The target was the CRISPR type III-B/RAMP module-associated protein Cmr5, or the portion of it given here: MLNLDYICIEIGQSMPKGKDPQNDIRKAIGVLREDGVYAMFLWLEDKDKEIKQKLIKLLNKDEIKQYLLNNSESFNKDNFNKFCEQLKNIAADLDKLLFAKKILERTLTYALYHAKIGEKNG

The starting design was a minibinder of 76 residues: SQAELREEVAQLQDVIEGQLALGKQMLGDDPTVKKFAAEYNKLKAAGKVSEEAIDALEDLGVELYEKLSKAIKAAQ

This is the structural model for those sequences.
């Protein structure tokens, strides 16, 4: 059964736990809300590449990438410059940009919840 | 400020509604789903948003997330 929240929770629960990742996730949400998708990925490339890689994994889920990209394409996880060009291309389509922003924010919110549970158990 | 609190609620609205929809789908009439929905509806109807109301909603969101996360792992 495919549900976008299911996918977002699945990726969110794979995020690192603890105070440091919790802070990076919270800051990433802030950058996403204020400055947009591209700015958030630039910030993560500088500050927390593990979270960046998890978010690229989210975008590479079949239903998501097939909507955001052309047939057979995947977001490049290994070459950040090529990944950024892909983000710039989807930014030209407002519907795709808004969709990407929504699923990224949703996933980061779930990751924040996950980090809070780890803090409690930790 | 009220402006900041209202913006925070607006930014969370999409996530909360998605979480409730998945919660109903996977957990049915679970007490946490019902409490989360009730608290969210109360906050939407309020003339003023309190920090306590947002904290209560966040606590229920984390609780519901934990139940959903376990259900998703069990389905894998």
């Amino acid at each position: 059964m495919l549900n976008l929240d299911y996918i977002c929770i699945e990726i969110g629960q794979s995020m690192p736990k603890g105070k440091d990742p919790q802070n990076d996730i919270r800051k990433a949400i802030g950058v996403l809300r204020e400055d947009g998708v591209y700015a958030m990925f630039l910030w993560l490339e500088d500050k927390d590449k593990e979270i960046k890689q998890k978010l690229i994994k989210l975008l590479n889920k079949d239903e998501i990438k097939q909507y955001l990209l052309n047939n057979s394409e995947s977001f490049n996880k290994d070459n950040f410059n090529k990944f950024c060009e892909q983000l710039k291309n989807i930014a030209a389509d407002l519907d795709k940009l808004l969709f990407a922003k929504k699923i990224l924010e949703r996933t980061l919110t779930y990751a924040l919840y996950h980090a809070k549970i780890g803090e409690k158990n930790g | 400020s009220q402006a900041e609190l209202r913006e925070e609620v607006a930014q969370l609205q999409d996530v909360i509604e998605g979480q409730l929809a998945l919660g109903k789908q996977m957990l049915g009439d679970d007490p946490t789903v019902k409490k989360f929905a009730a608290e969210y509806n109360k906050l939407k109807a309020a003339g003023k948003v309190s920090e306590e109301a947002i904290d209560a909603l966040e606590d229920l969101g984390v609780e519901l997330y934990e139940k959903l996360s376990k259900a998703i792992k069990a389905a894998q």

Every structure, contact and outcome described here came from computational prediction, and none was measured.

The site was a largely helical face of Cmr5. Target residues Tyr6, Ile9, Tyr110, Tyr113 and Ile117 offered aromatic and aliphatic surface, accompanied by polar side chains such as Gln13 and His114 and the charges of Glu10, Arg33, Arg106 and Lys116. The binder met this face with its first and third helices. The first contributed Gln11, Asp14, Val15, Gln19, Leu22, Gln25 and Met26, while the third contributed a strip running from Glu58 to Lys73. Each mutant was made from, and compared with, the best design so far, called the working design.

Gln19 to Met, in the binder's first helix, left the ranking about where it was. The glutamine had rested against target Tyr110, and the methionine reached both Tyr110 and Tyr113, while binder Val62 picked up a contact with target Lys116. A flexible, nonpolar thioether generally suits aromatic neighbours, but the added contact brought no clear predicted benefit, and Gln19 was retained.

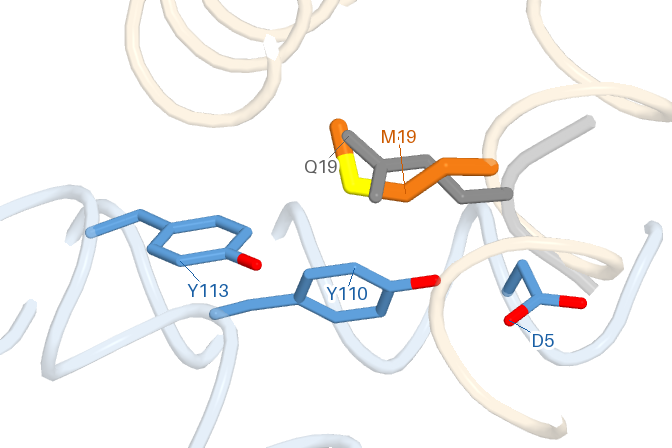
Gln19 to Met is shown near target Asp5, Tyr110 and Tyr113, with the old side chain in gray, the new one in orange and target residues in blue. The close-ups each come from a single predicted structure, whose polar contacts are dashed; the text goes by what most predictions agree on, which may be fewer bonds.

Tyr65 to Leu, in the third helix, was predicted to be damaging. The tyrosine had lain among target Ile9, Tyr110, Tyr113, His114 and Ile117 and formed a hydrogen bond with His114. With leucine, the binder could not be placed reliably on the target. Leucine is hydrophobic but shorter and has no flat ring, so it probably could not span the same neighbours.

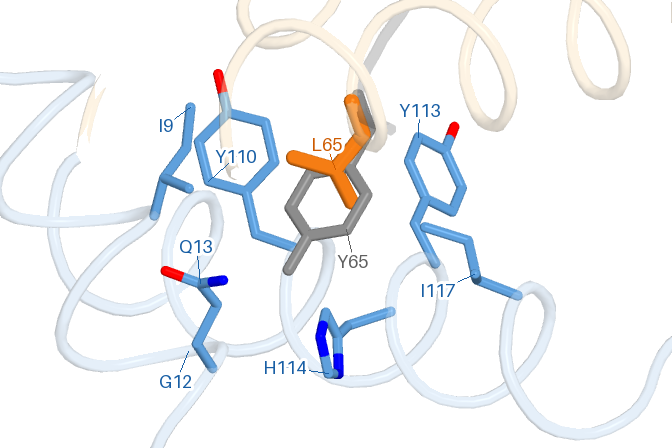
Tyr65 to Leu is shown among target Ile9, Gln13, Tyr110, Tyr113, His114 and Ile117.

The mutant carrying Tyr65 to Ser ranked lower, and its binding arrangement was also uncertain. Serine preserved a hydroxyl group, but held it much closer to the backbone and offered almost no nonpolar surface. A hydroxyl alone appeared unable to replace the packing of the ring, and the working design kept its tyrosine.

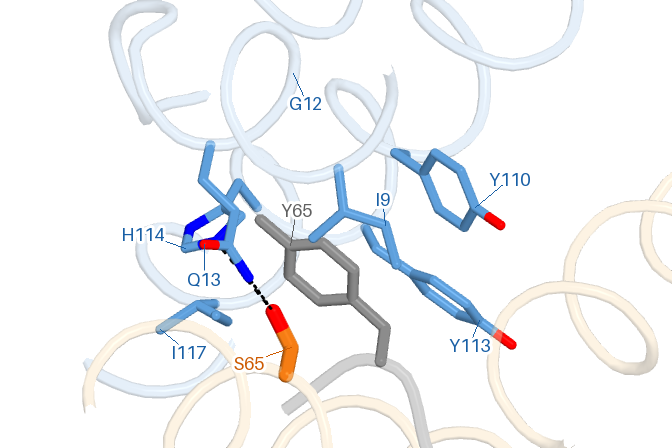
Tyr65 to Ser is shown among target Ile9, Gln13, Tyr110, Tyr113, His114 and Ile117.

When Leu22 to His in the first helix was combined with Gly61 to Gln in the third, the predicted effect was strongly negative. Binder Leu22 had nestled against target Asn3, Asp5 and Tyr6, whereas Gly61 had only grazed target Tyr113. No dependable model of the new complex emerged. Histidine may have been too polar for the first position, or glutamine too bulky for the second, but the pair did not separate these possibilities.

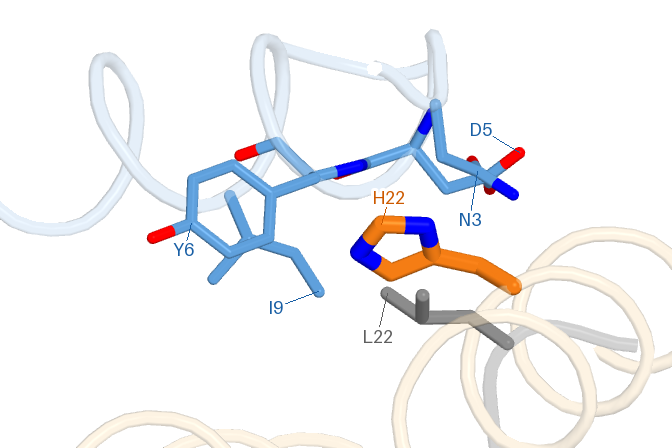
Leu22 to His is shown near target Asn3, Asp5, Tyr6 and Ile9, with the mutant laid onto the earlier design's pose.

Gly61 to Tyr, made alone, ranked far lower than the working design. The mutant had no trustworthy placement, so the explanation had to be inferred from the glycine's light contact with target Tyr113. Having no side chain, glycine lets a helix lie very close to another surface, and a large ring there would plausibly have pushed the proteins apart. A residue that makes little contact need not have free space beside it.

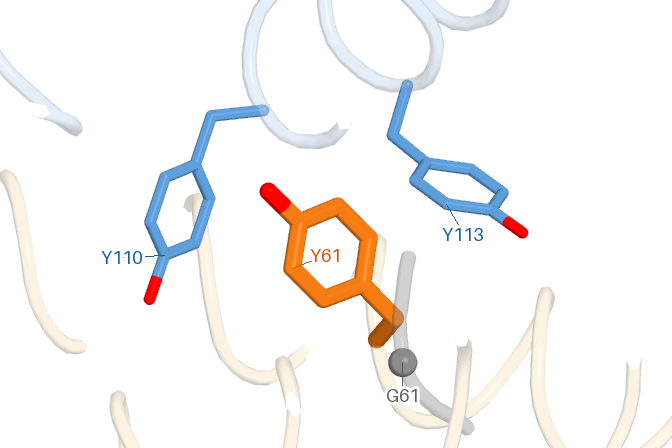
Gly61 to Tyr is shown beside target Tyr110 and Tyr113.

At the adjacent binder position, Val62 to Asn had a negative predicted effect. Valine had sat against target Tyr113 and Ile117, and the contacts of asparagine could not be established with confidence. The two residues are fairly close in size, which pointed to polarity: an amide against nonpolar surface gives up water without gaining good hydrogen-bonding partners. The valine stayed.

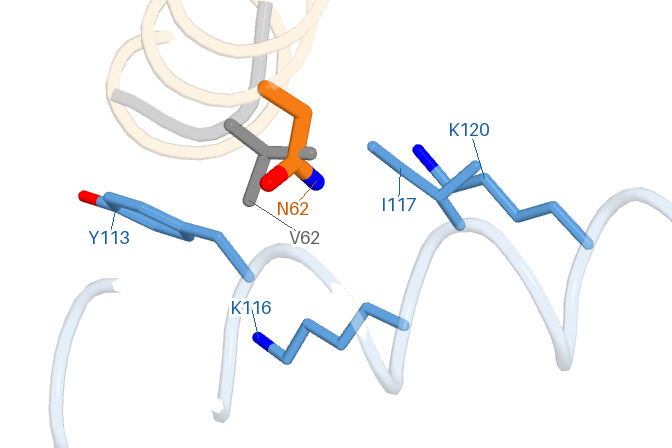
Val62 to Asn is shown near target Tyr113, Lys116, Ile117 and Lys120.

Val15 to Trp in the first helix, together with Glu58 to Val in the third, was predicted to be severely damaging. Binder Val15 had fitted against target Arg106, Thr109 and Tyr110, and Glu58 had formed a salt bridge with target Lys116. The mutant found no convincing position on Cmr5. The indole may have overfilled a space suited to valine, and the second mutation removed a complementary charge. Either or both could have been responsible, and neither was kept.

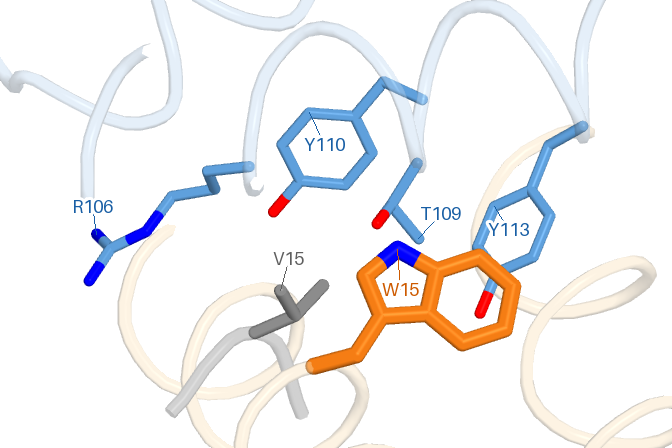
Val15 to Trp is shown near target Arg106, Thr109, Tyr110 and Tyr113, with the mutant laid onto the earlier design's pose.

The pairing of Val15 to Ile with Gln19 to Met was predicted to be tolerated, with no real change in rank. Isoleucine touched target Arg106, Thr109 and Tyr110 just as valine had, and methionine again extended from target Tyr110 to Tyr113. Binder position 15 thus seemed to accommodate a slightly larger branched side chain, but the pair offered no advantage and the starting sequence remained the working design.

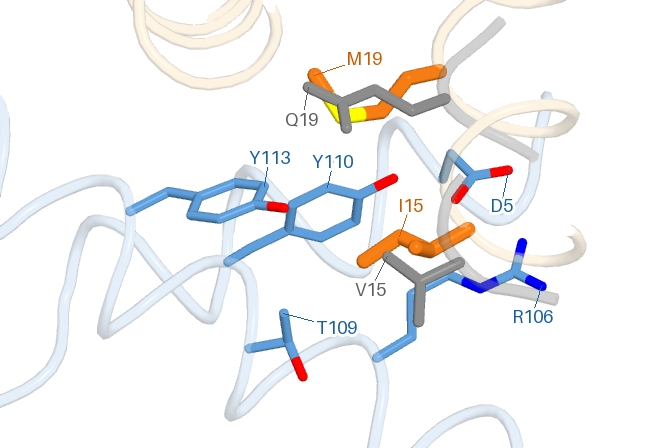
Val15 to Ile and Gln19 to Met are shown with target Asp5, Arg106, Thr109, Tyr110 and Tyr113.

For Tyr65 to Phe, the predicted effect was positive. Phenylalanine kept the contacts with target Ile9, Tyr110, Tyr113, His114 and Ile117 and added one with Gln13. The hydrogen bond to His114 disappeared, as did the salt bridge between binder Glu58 and target Lys116. Taken with the leucine and serine mutants, this suggested that the aromatic ring was the essential feature and the hydroxyl was dispensable. Perhaps the ring settled more comfortably without it. This mutant became the working design.

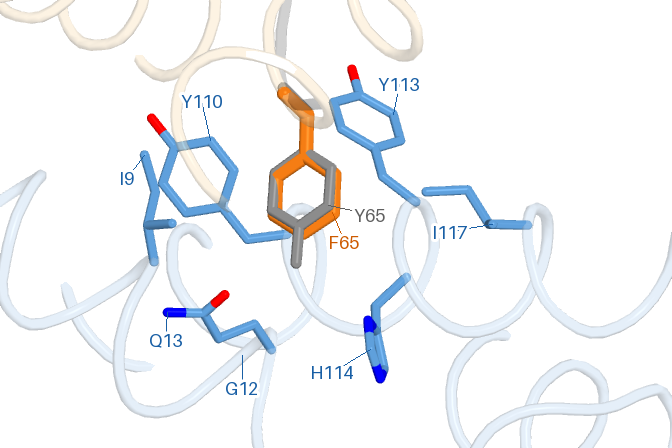
Tyr65 to Phe is shown among target Ile9, Gln13, Tyr110, Tyr113, His114 and Ile117.

With Gln11 to Tyr in the first helix and Lys67 to Leu in the third, the next mutant ranked far higher. Binder Gln11 had leaned on target Arg33 and hydrogen-bonded to it. The tyrosine instead lay against target Glu105 and Thr109, making hydrogen bonds to the Glu105 backbone and to Thr109. Target Arg33 found a new partner in a salt bridge with binder Glu8. In addition, binder Glu58 regained its salt bridge with target Lys116, and binder Ser69 packed against target Gln13.

Tyrosine can cover a helix surface with its ring while anchoring itself through its hydroxyl, which offered a plausible explanation. Binder position 67 made no persistent contact with the target as either lysine or leucine, although leucine might have helped the binder's own fold. Since neither mutation was tested alone, the gain belonged to the pair, and both joined Phe65 in the working design.

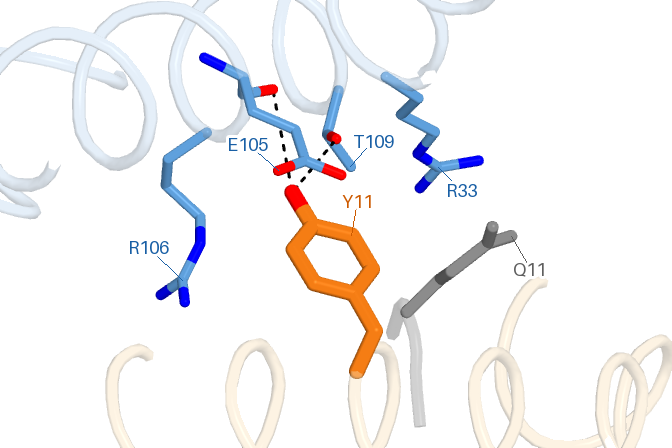
Gln11 to Tyr is shown near target Arg33, Glu105, Arg106 and Thr109.

Gln19 to Ser with Glu66 to Leu ranked about level with the new working design. In the first helix, serine exchanged the glutamine's packing against target Tyr110 for a hydrogen bond to the same residue. In the third, leucine touched target Ile117 as glutamate had. Each position kept its partner despite the altered chemistry, which may explain why little changed. The mutations were not carried forward.

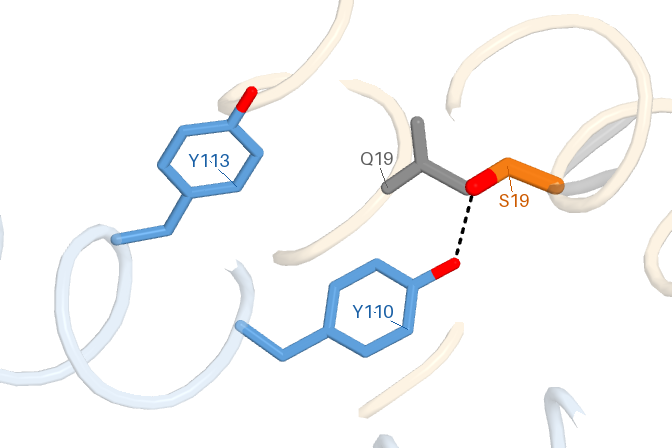
Gln19 to Ser is shown beside target Tyr110 and Tyr113.

On its own, Glu66 to Gln had a neutral predicted effect. The glutamine preserved the contact with target Ile117 while removing the negative charge. Glutamate, glutamine and leucine all have nonpolar carbons near the backbone, and these were probably all that the contact required. Glu66 remained in place.

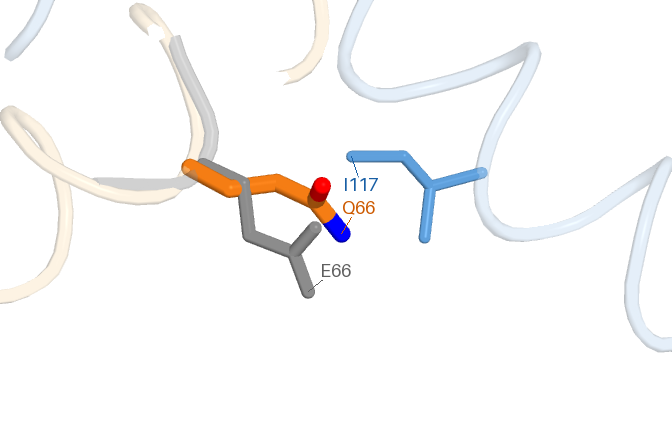
Glu66 to Gln is shown beside target Ile117.

Gly18 to Ala, in the first helix, made no appreciable difference to the ranking. The glycine had just brushed target Asp5, and the alanine made similarly faint contact with Asp5 and Arg106. There appeared to be room for a methyl group but little for it to bury. Although alanine generally favors helices more than glycine does, no benefit showed here, and it was not adopted.

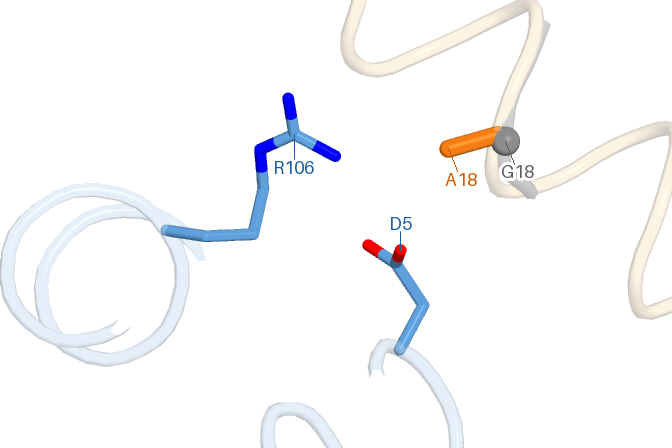
Gly18 to Ala is shown near target Asp5 and Arg106.

Near the end of the third helix, Ile72 to Val and Lys73 to Arg were together predicted to be tolerated, without advantage. Valine kept the isoleucine's contacts with target Tyr6 and Ile9 and also touched Glu10. Arginine lay against target Gln13, as lysine had, and added a hydrogen bond to it. Elsewhere, binder Ser69 gained a backbone hydrogen bond to Gln13, and binder Gln76 packed against Glu10. The richer contacts did not raise the rank, possibly because exposed hydrogen bonds compete with water, and the working design was unchanged.

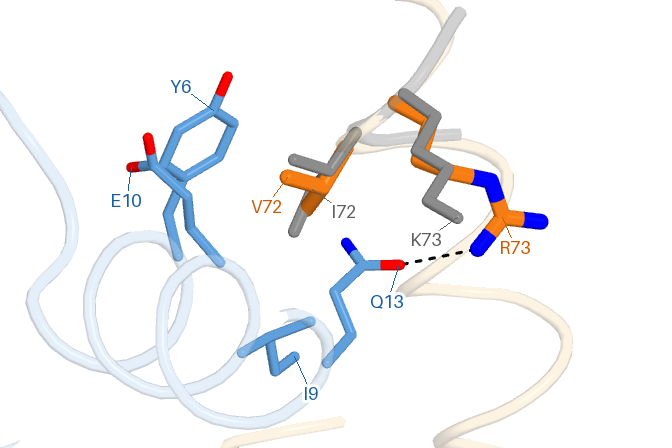
Ile72 to Val and Lys73 to Arg are shown with target Tyr6, Ile9, Glu10 and Gln13.

Gln76 to Ser, at the binder's C terminus, ranked much the same as the working design. The glutamine had hydrogen-bonded to target Glu10, whereas the shorter serine made no lasting contact. Chain ends tend to be mobile and well solvated, so that bond had probably contributed little. The serine was not retained.

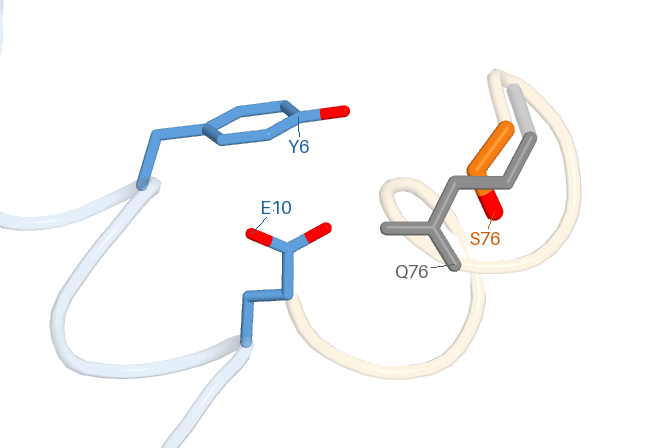
Gln76 to Ser is shown near target Tyr6 and Glu10.

Phe65 to Tyr, combined with Ile72 to Val, was predicted to be neutral. Tyrosine restored the hydrogen bond to target His114, while binder positions 65, 69 and 73 all lost their packing against target Gln13. Valine again touched target Tyr6, Ile9 and Glu10. The earlier preference for phenylalanine was therefore not evident in this setting, though the accompanying valine prevented a clean comparison. The result was consistent with the ring mattering most, and the working design kept Phe65 and Ile72.

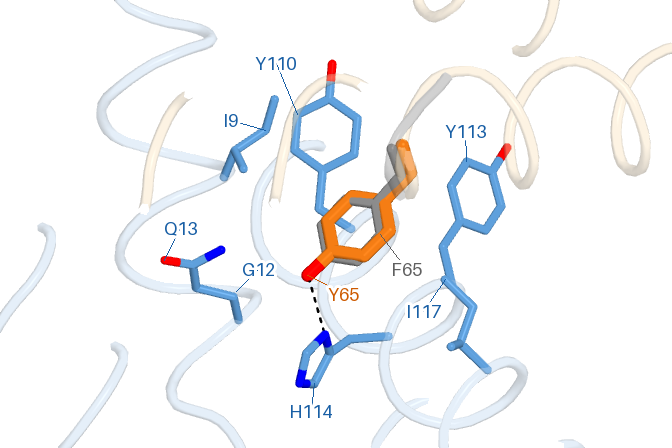
Phe65 to Tyr is shown among target Ile9, Gln13, Tyr110, Tyr113, His114 and Ile117.

The mutation Gly61 to Ile had a strongly negative predicted effect. Isoleucine pressed against target Tyr113, which glycine had scarcely reached, but the salt bridge from binder Glu58 to target Lys116 was lost, and binder Ser69 traded its packing against target Gln13 for a hydrogen bond. Changes on both sides of the mutation suggested that the added bulk had shifted the third helix. Crowding would also account for the tyrosine mutant at this position and would fit the pair containing glutamine. Gly61 was kept.

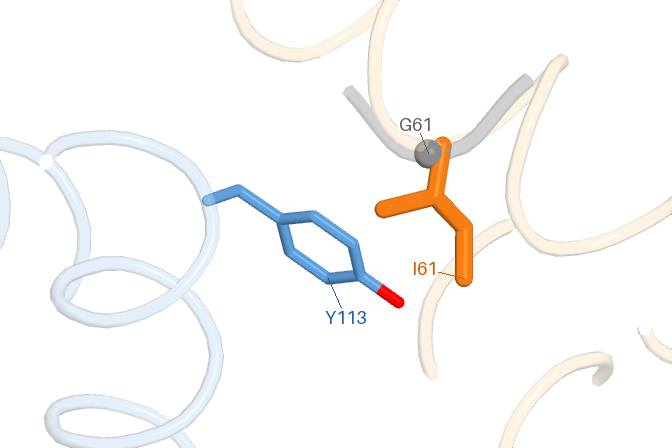
Gly61 to Ile is shown beside target Tyr113.

The best design overall carried Gln11 to Tyr, Tyr65 to Phe and Lys67 to Leu. It ranked far higher than the starting design, and its interface was predicted with confidence.

Its sequence was: SQAELREEVAYLQDVIEGQLALGKQMLGDDPTVKKFAAEYNKLKAAGKVSEEAIDALEDLGVELFELLSKAIKAAQ

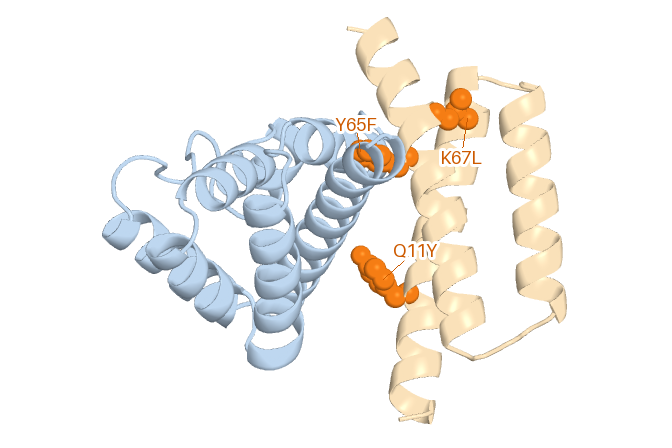
The whole final complex is shown with the target in pale blue, the binder in pale orange and the side chains that differ from the start as orange spheres.

For this face of Cmr5, the predictions favored an aromatic ring at binder position 65, set among target Ile9, Tyr110, Tyr113, His114 and Ile117, with phenylalanine ahead of tyrosine in the only direct comparison. Nearby on the binder, they favored glycine at 61 and nonpolar valine at 62. On the first helix, they favored tyrosine at 11, facing target Glu105 and Thr109, although its benefit was seen only together with Leu67. Valine or isoleucine suited position 15.

Binder Leu22, Met26, Leu68 and Ile72 covered the patch around target Tyr6 and Ile9, while acidic residues at binder positions 8, 14 and 58 paired with target Arg33, Arg106 and Lys116, respectively. These features belonged to the best modelled interface, but their individual worth was not isolated. Binder positions 18, 19, 66, 72, 73 and 76 accepted the substitutions tried without clear gain. The predictions argued against bulk at 61, loss of the ring at 65 and a polar amide at 62, and also against Trp15 with Val58 and His22 with Gln61, each tested only as a pair.